The target is an HTH-type transcriptional regulator from Bacteroidota, possibly a single domain of the protein.

Target sequence: MQLDEGKEKFILAWGKLALEWGVNKTMGQVHALLLVAHSPLSCDDIMKHLKISRGNANTTIRALQDWGIVYKHNIVGDRKDYFIGEKDVWQVFTHILLKRKQKELDPMIKMLQNVSTVEGKCEASDEFCKMIRDLKHFSTKADSMLETILRSKGNMLLGGFMRMGK

Starting binder sequence: SRRERVISILDRAFAVAEEVLEKGDKEDALKVAVIALHMAFDFPFSLPSDDEDELERAERKAERILEILKKILESSQ

Predicted complex (target, then binder):
């Protein structure tokens, strides 16, 4: 397989994988392009390679920067903006997990806590109250798991004695 | 009830996932992270349902997740 063919295959596959992680396909493709590029790329370079509009490219680059998986790369004396991708796959995934936790899971847990504590008189037999308790139980377990993953870096998964107490 | 069974299966799945995180390497941690993403973000809207077909689908999905996690745990040993 030629190098350029391998890069294009990677870009397409990474874009599809990004969808499974809850990341927009275009975001995955832009990130993958930045990973395989020999040098930082400008917005125009990204537009040309992926054949997307300037608006789409700019919006996508901003989103990737907000997620912490793409960085602006400054070249002294050059006024053009260039971009590079985070190359550590573990960091990429943990940044994606953190963003989804913050935007989706944390607000859900806060809402469930507020509903269950504000009422104060939630009877165990009430079907609504039972549903709220079940959702809170599940969401809290999911959050605990995500926190464990977010704190994990290679060797830290085996440093178990401090984590066994959780 | 079927909802109770789904929650029970997911509780077991989280326990197995935690064991993989304790015993596994970076690759196992990544596999568990992907699965945990699915557990955390796929089930919250299925569990409140009174639709038995929707709950049945959730149960089968939870069982598949538990099976996958057990296989990962076996290979990490």
């Amino acid at each position: 397989m030629q190098l350029d063919e391998g890069k294009e295959k990677f870009i397409l596959a990474w874009g599809k994988l990004a969808l499974e992680w809850g990341v927009n396909k275009t975001m995955g493709q832009v990130h993958a392009l930045l990973l395989v590029a020999h040098s930082p790329l400008s917005c125009d370079d990204i537009m040309k390679h992926l054949k997307i509009s300037r608006g789409n490219a700019n919006t996508t680059i901003r989103a990737l920067q907000d997620w912490g998986i793409v960085y602006k790369h400054n070249i002294v004396g050059d006024r053009k903006d260039y971009f590079i991708g985070e190359k550590d796959v573990w960091q990429v995934f943990t940044h994606i997990l953190l963003k989804r936790k913050q935007k989706e899971l944390d607000p859900m847990i806060k809402m469930l806590q507020n509903v269950s504590t504000v009422e104060g008189k939630c009877e165990a037999s009430d079907e609504f109250c039972k549903m709220i308790r079940d959702l809170k139980h599940f969401s809290t377990k999911a959050d605990s798991m995500l926190e464990t993953i977010l704190r994990s870096k290679g060797n830290m998964l085996l440093g178990g004695f401090m984590r066994m107490g959780k | 009830s079927r909802r109770e069974r789904v929650i029970s299966i997911l509780d077991r799945a989280f326990a197995v996932a935690e064991e993989v995180l304790e015993k596994g390497d970076k690759e196992d941690a990544l596999k568990v992270a992907v699965i945990a993403l699915h557990m955390a973000f796929d089930f919250p809207f299925s569990l409140p349902s009174d639709d038995e077909d929707e709950l049945e689908r959730a149960e089968r999905k939870a069982e598949r997740i538990l099976e996958i996690l057990k296989k990962i745990l076996e290979s990490s040993q």

All structures and effects described here are computed predictions, not measurements.

## Variant 1: S75->K

Binder S75, in helix 3, makes no consistent contact with the target. The predicted effect of S75->K on binding is neutral. The lysine also stays clear of the target, which probably explains why the added length and charge matter little. The starting design remains the current lead.

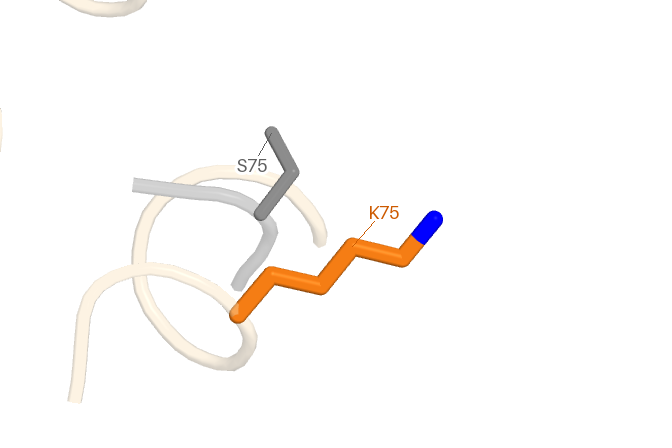
S75->K is shown with no target residue close enough to draw; in the close-ups, old side chains are gray, new ones orange and target residues blue. Dashes in these pictures mark polar contacts in a single prediction; the text counts only contacts that most of the models share.

## Variant 2: L30->F + A33->L + F41->E

All three positions lie in binder helix 2. L30 rests against target W90 and F93, A33 against target F93 and I149, and F41 against target R100, E104, L105 and L146. The net result of the replacements is much poorer predicted binding.

The model cannot place this variant reliably, so its contacts are unknown. Larger side chains at 30 and 33 may crowd target F93, while glutamate at 41 puts a negative charge near target leucines and E104. These possibilities cannot be separated, and the variant is dropped.

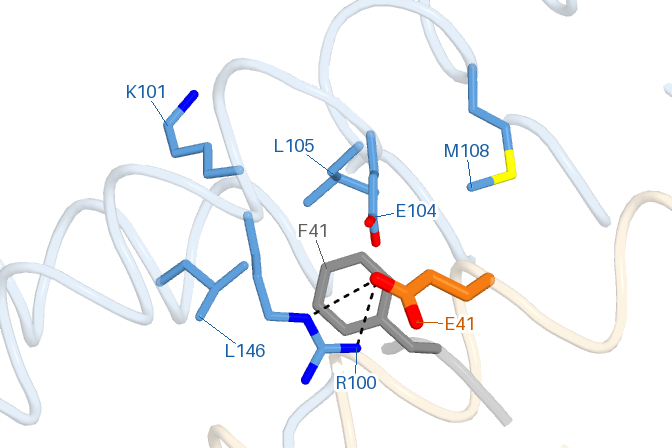
F41->E is shown with target R100, K101, E104, L105, M108 and L146.

## Variant 3: P48->A

Binder P48, in helix 2, lies against target M131 and L135. Following P48->A, predicted affinity increases greatly relative to the current lead.

The alanine only grazes those residues, so added contact does not explain the gain. Proline restricts the backbone and lacks an amide hydrogen, and its removal may let this segment settle more favorably. The variant becomes the current lead.

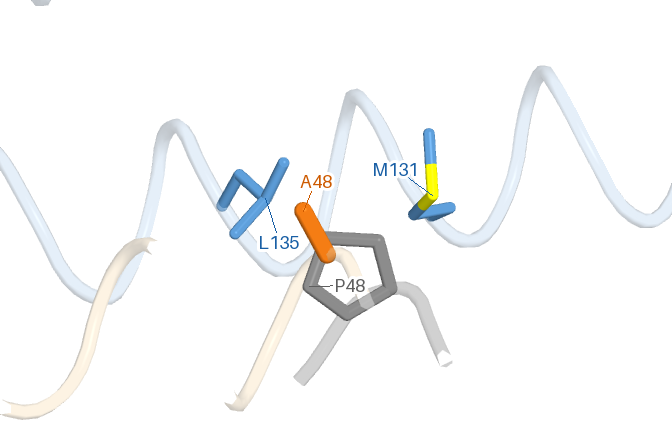
P48->A is shown with target M131 and L135.

## Variant 4: L37->H

Binder L37, in helix 2, touches target W21, F93 and L97. The L37->H variant is predicted to bind about as strongly as the current lead.

Histidine keeps these contacts and also reaches target R100, with which it forms a hydrogen bond. That bond may offset the cost of placing a polar ring among hydrophobic side chains. L37 is retained.

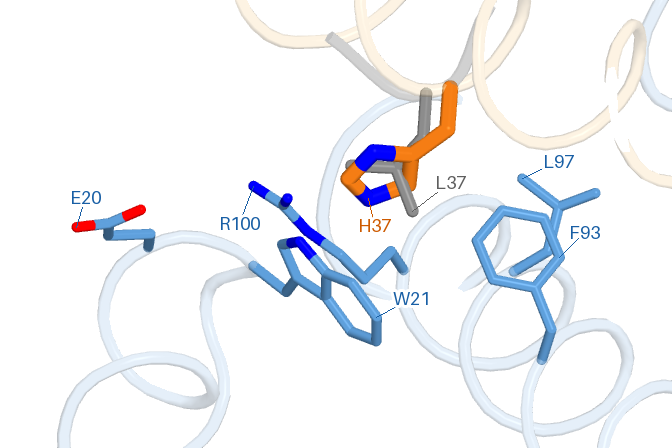
L37->H is shown with target E20, W21, F93, L97 and R100.

## Variant 5: A40->V

Binder A40, in helix 2, contacts target L146. For binding to the target, A40->V is predicted to be favorable.

Valine touches target L105 and A142 as well as L146, and binder V32 gains contact with target I149. The extra methyl groups probably fill hydrophobic space that alanine leaves open. This variant, carrying P48->A + A40->V, becomes the current lead.

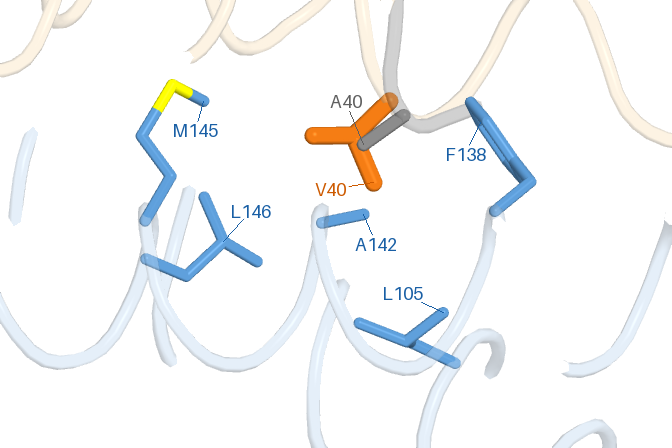
A40->V is shown with target L105, F138, A142, M145 and L146.

## Variant 6: V34->S + F43->M + L47->M

In binder helix 2, V34 sits against target F93, while F43 and L47 both meet target F138. Taken together, the replacements give much poorer predicted binding.

Both methionines still touch target F138, and M47 also reaches target L135, but S34 leaves target F93 and only brushes W21. Binder R3, V32 and L37 lose their contacts with target D134, I149 and I96, respectively. Lost hydrophobic cover at 34 and more flexible side chains at 43 and 47 are both plausible causes, though neither is isolated. None of the replacements is kept.

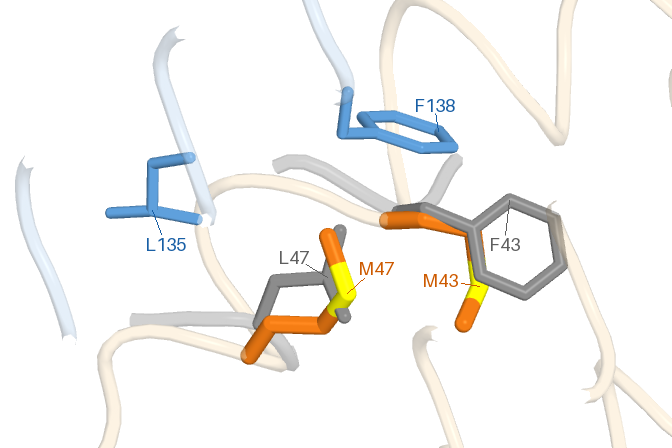
L47->M and F43->M are shown with target L135 and F138.

## Variant 7: E18->S

Binder E18, in helix 1, makes only marginal contact with target S144, M145 and T148. After E18->S, predicted affinity stays at about the level of the current lead.

Serine has no persistent contact with the target, which suggests that the glutamate contributes little at this edge of the interface. The current lead is unchanged.

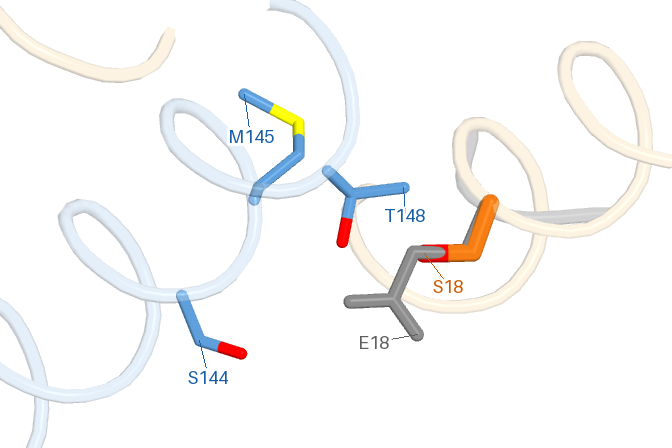
E18->S is shown with target S144, M145 and T148.

## Variant 8: F14->I + V40->S + F41->L

Binder F14, in helix 1, covers target F138, K141, A142 and M145. In helix 2, V40 contacts target L105, A142 and L146, and F41 contacts target R100, K101, E104 and L146. The variant is predicted to bind far less strongly than the current lead.

I14 no longer reaches target A142, S40 keeps only target L105, and L41 keeps only target E104. The binder shifts, bringing its A17, A33 and A36 against target M145, I149 and L146, respectively. Binder R3 loses target D134, and binder D11 loses its packing and hydrogen bond with target H137. Removing this much hydrophobic bulk probably unseats the binder, although no single replacement can be blamed. The variant is set aside.

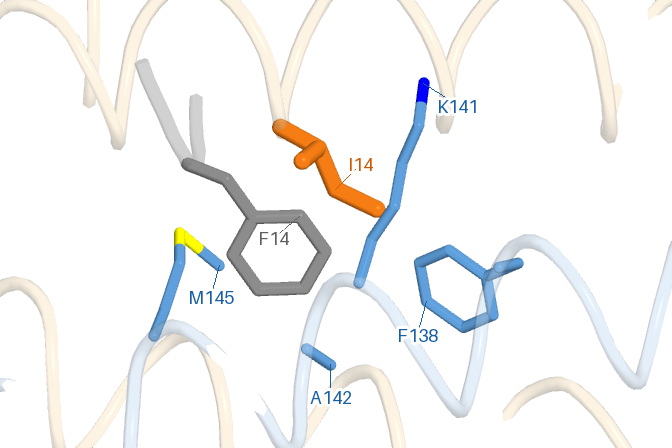
F14->I is shown with target F138, K141, A142 and M145.

## Variant 9: A17->L

Binder A17, in helix 1, lightly touches target M145. The predicted effect of A17->L on binding is unfavorable.

Leucine makes fuller contact with target M145, but binder L30, V32 and L37 lose their contacts with target W90, I149 and I96, respectively. The larger side chain may act as a wedge that disturbs the seating of helix 2, so a local gain comes at a wider cost. A17 stays in the current lead.

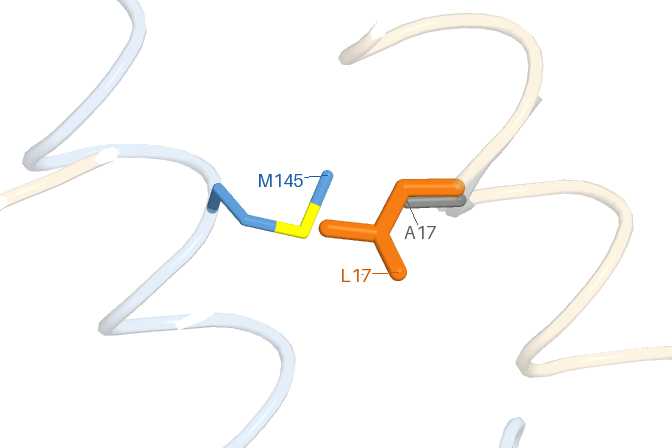
A17->L is shown with target M145.

## Variant 10: V40->L

Binder V40 occupies the space bounded by target L105, A142 and L146. The result of V40->L is much poorer predicted binding.

Leucine touches target A142 and M145 but loses L105 and L146. Binder F41 also loses target L146, and binder V32 loses target I149. Since both side chains are hydrophobic, shape is the likely cause: leucine appears too long for the space that valine fills. V40 is retained.

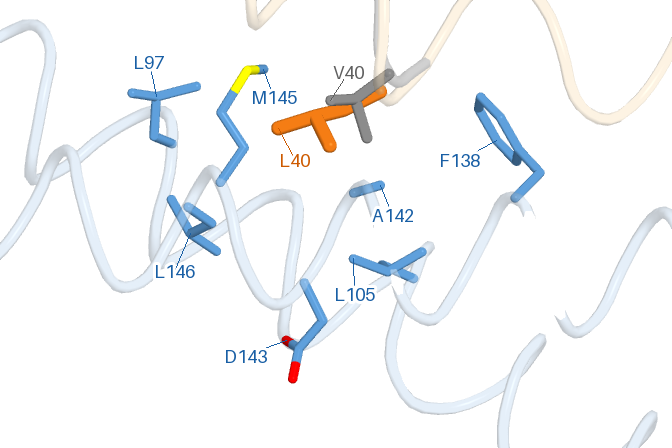
V40->L is shown with target L97, L105, F138, A142, D143, M145 and L146.

## Variant 11: A48->E

Binder A48 sits at the fringe of target M131 and L135. With A48->E, the predicted affinity of the current lead is roughly maintained.

Glutamate makes the same faint contacts. The similar behavior of two such different side chains supports the inference that the earlier gain at 48 comes from removing proline. A48 is kept.

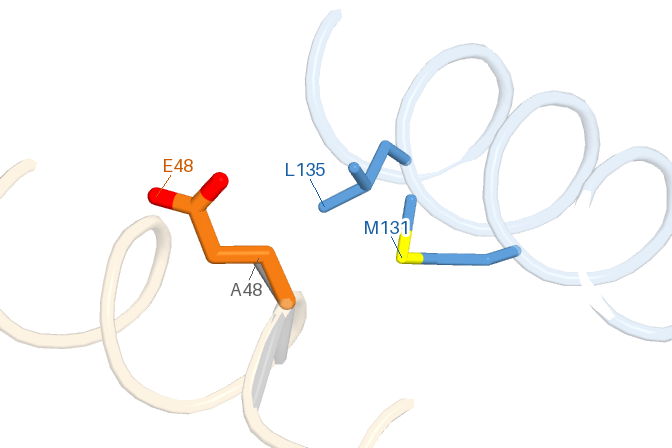
A48->E is shown with target M131 and L135.

## Variant 12: A17->G + E18->S + S76->A

In binder helix 1, A17 grazes target M145, and E18 grazes target S144, M145 and T148. Binder S76, in helix 3, has no consistent target contact. This variant is predicted to bind more strongly than the current lead.

G17 and S18 make only slight contact with target M145, and A76 stays away from the interface. Binder L21 gains contact with target M145 and a backbone hydrogen bond to target K153, while binder V40 loses target L105. Less bulk at 17 may let helix 1 approach more closely, which would fit the result with leucine there. However, although E18->S alone is about neutral, no variant isolates A17->G or S76->A, so the credit belongs to the combination. All three are carried into the current lead.

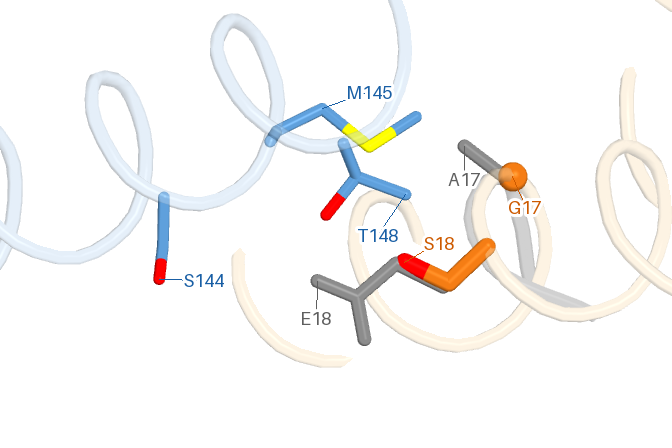
E18->S and A17->G are shown with target S144, M145 and T148.

## Variant 13: F14->Q

The ring of binder F14 lies across target F138, K141, A142 and M145. F14->Q is predicted to be highly unfavorable for binding.

No dependable arrangement of the complex emerges, so the glutamine's contacts cannot be described. A flexible, polar amide is probably a poor substitute for an aromatic ring on this largely nonpolar patch. F14 is retained.

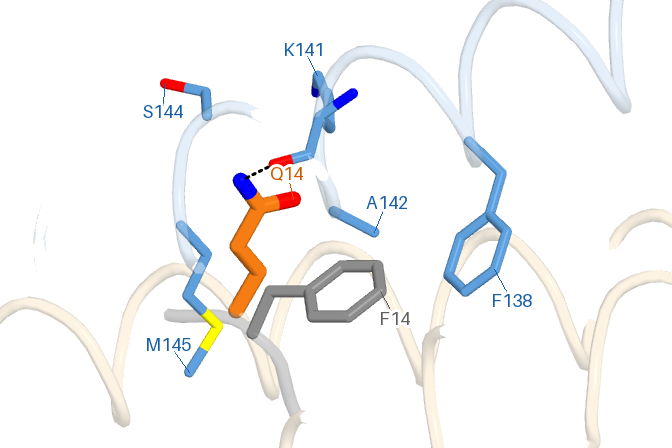
F14->Q is shown with target F138, K141, A142, S144 and M145.

## Variant 14: V40->A

In the current lead, binder V40 contacts target A142 and L146. Restoring the starting residue with V40->A leads to much poorer predicted binding.

Alanine only skims target F138, A142 and L146. Binder F41 gains target L105, but binder V32 loses target I149, and binder L21 loses target M145 and its hydrogen bond to K153. With alanine apparently too small and leucine too long, valine seems to provide a fit that also supports more distant contacts. V40 stays.

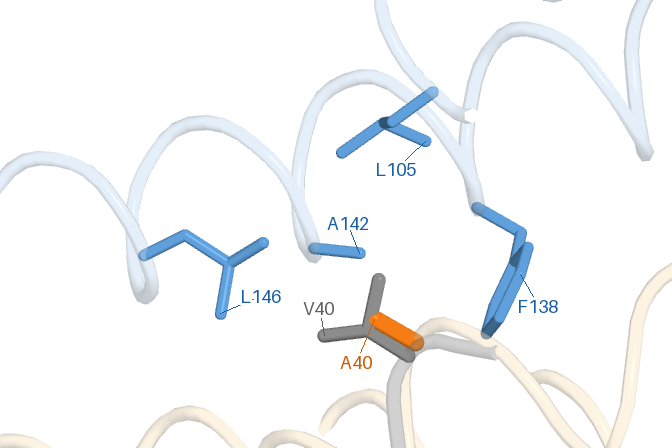
V40->A is shown with target L105, F138, A142 and L146.

## Variant 15: L21->T + P44->H + L47->V

Binder L21, in helix 1, contacts target M145, T148 and I149, and its backbone forms a hydrogen bond with target K153. In helix 2, P44 meets target M108 and F138, and L47 meets target F138. Following the replacements, predicted affinity decreases sharply relative to the current lead.

The binder's placement is too uncertain to assign contacts. Shorter side chains at 21 and 47 and a polar ring at 44 could weaken hydrophobic packing at both ends of the interface, but their separate effects are unknown. The variant is not carried forward.

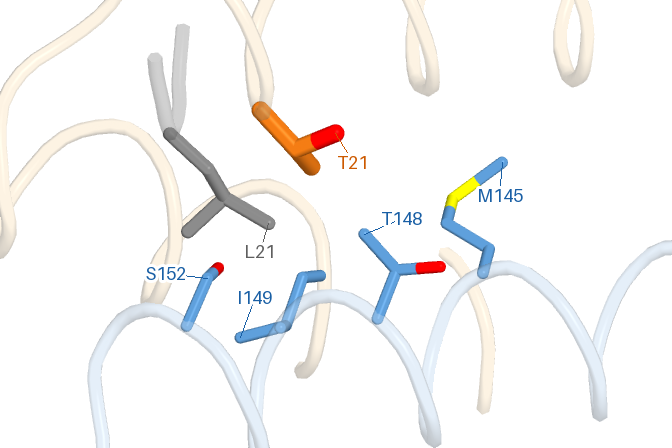
L21->T is shown with target M145, T148, I149 and S152.

## Final design and target preferences

The best design is variant 12, which differs from the start by A17->G + E18->S + A40->V + P48->A + S76->A. It is predicted to bind much more strongly than the starting design, and its interface is modelled with confidence.

Final binder sequence: SRRERVISILDRAFAVGSEVLEKGDKEDALKVAVIALHMVFDFPFSLASDDEDELERAERKAERILEILKKILESAQ

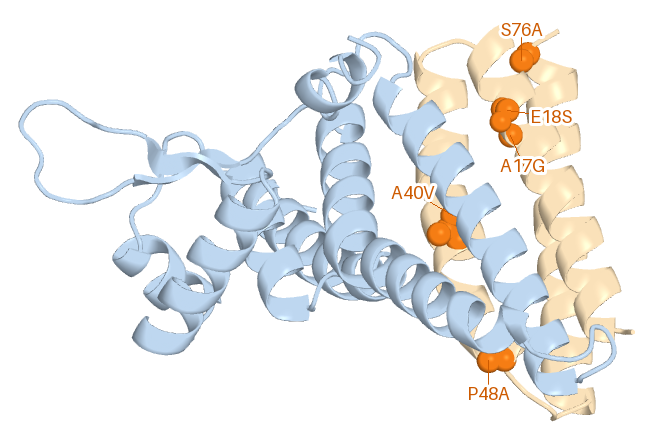
The final complex is shown with the target in pale blue, the binder in pale orange and the side chains that differ from the start as orange spheres.

The predictions favor a closely fitted, mainly hydrophobic interface formed by binder helices 1 and 2. The clearest preferences are for phenylalanine at binder position 14, over target F138, A142 and M145, and for valine at 40, against target A142 and L146.

Binder L10, F43, P44 and L47 gather around target F138, L30 and V34 cover target F93, L21 and V32 meet target I149, and F41 spans target R100, E104 and L146. Nonpolar side chains appear to suit these positions, though they are changed only in groups or not at all. Binder L37 also meets target F93, but histidine is tolerated there. Polar links line the edges: binder D11 with target H137, binder K26 with target D88, and the backbone of binder L21 and G24 with target K153.

The predictions also favor a small residue at binder position 17 and alanine or glutamate over proline at 48, while the replacements tested singly at 18 and 75 make little difference. They argue against glutamine at 14, added bulk at 17, a side chain smaller or longer than valine at 40, and shrinking or making polar several hydrophobic contact residues at once.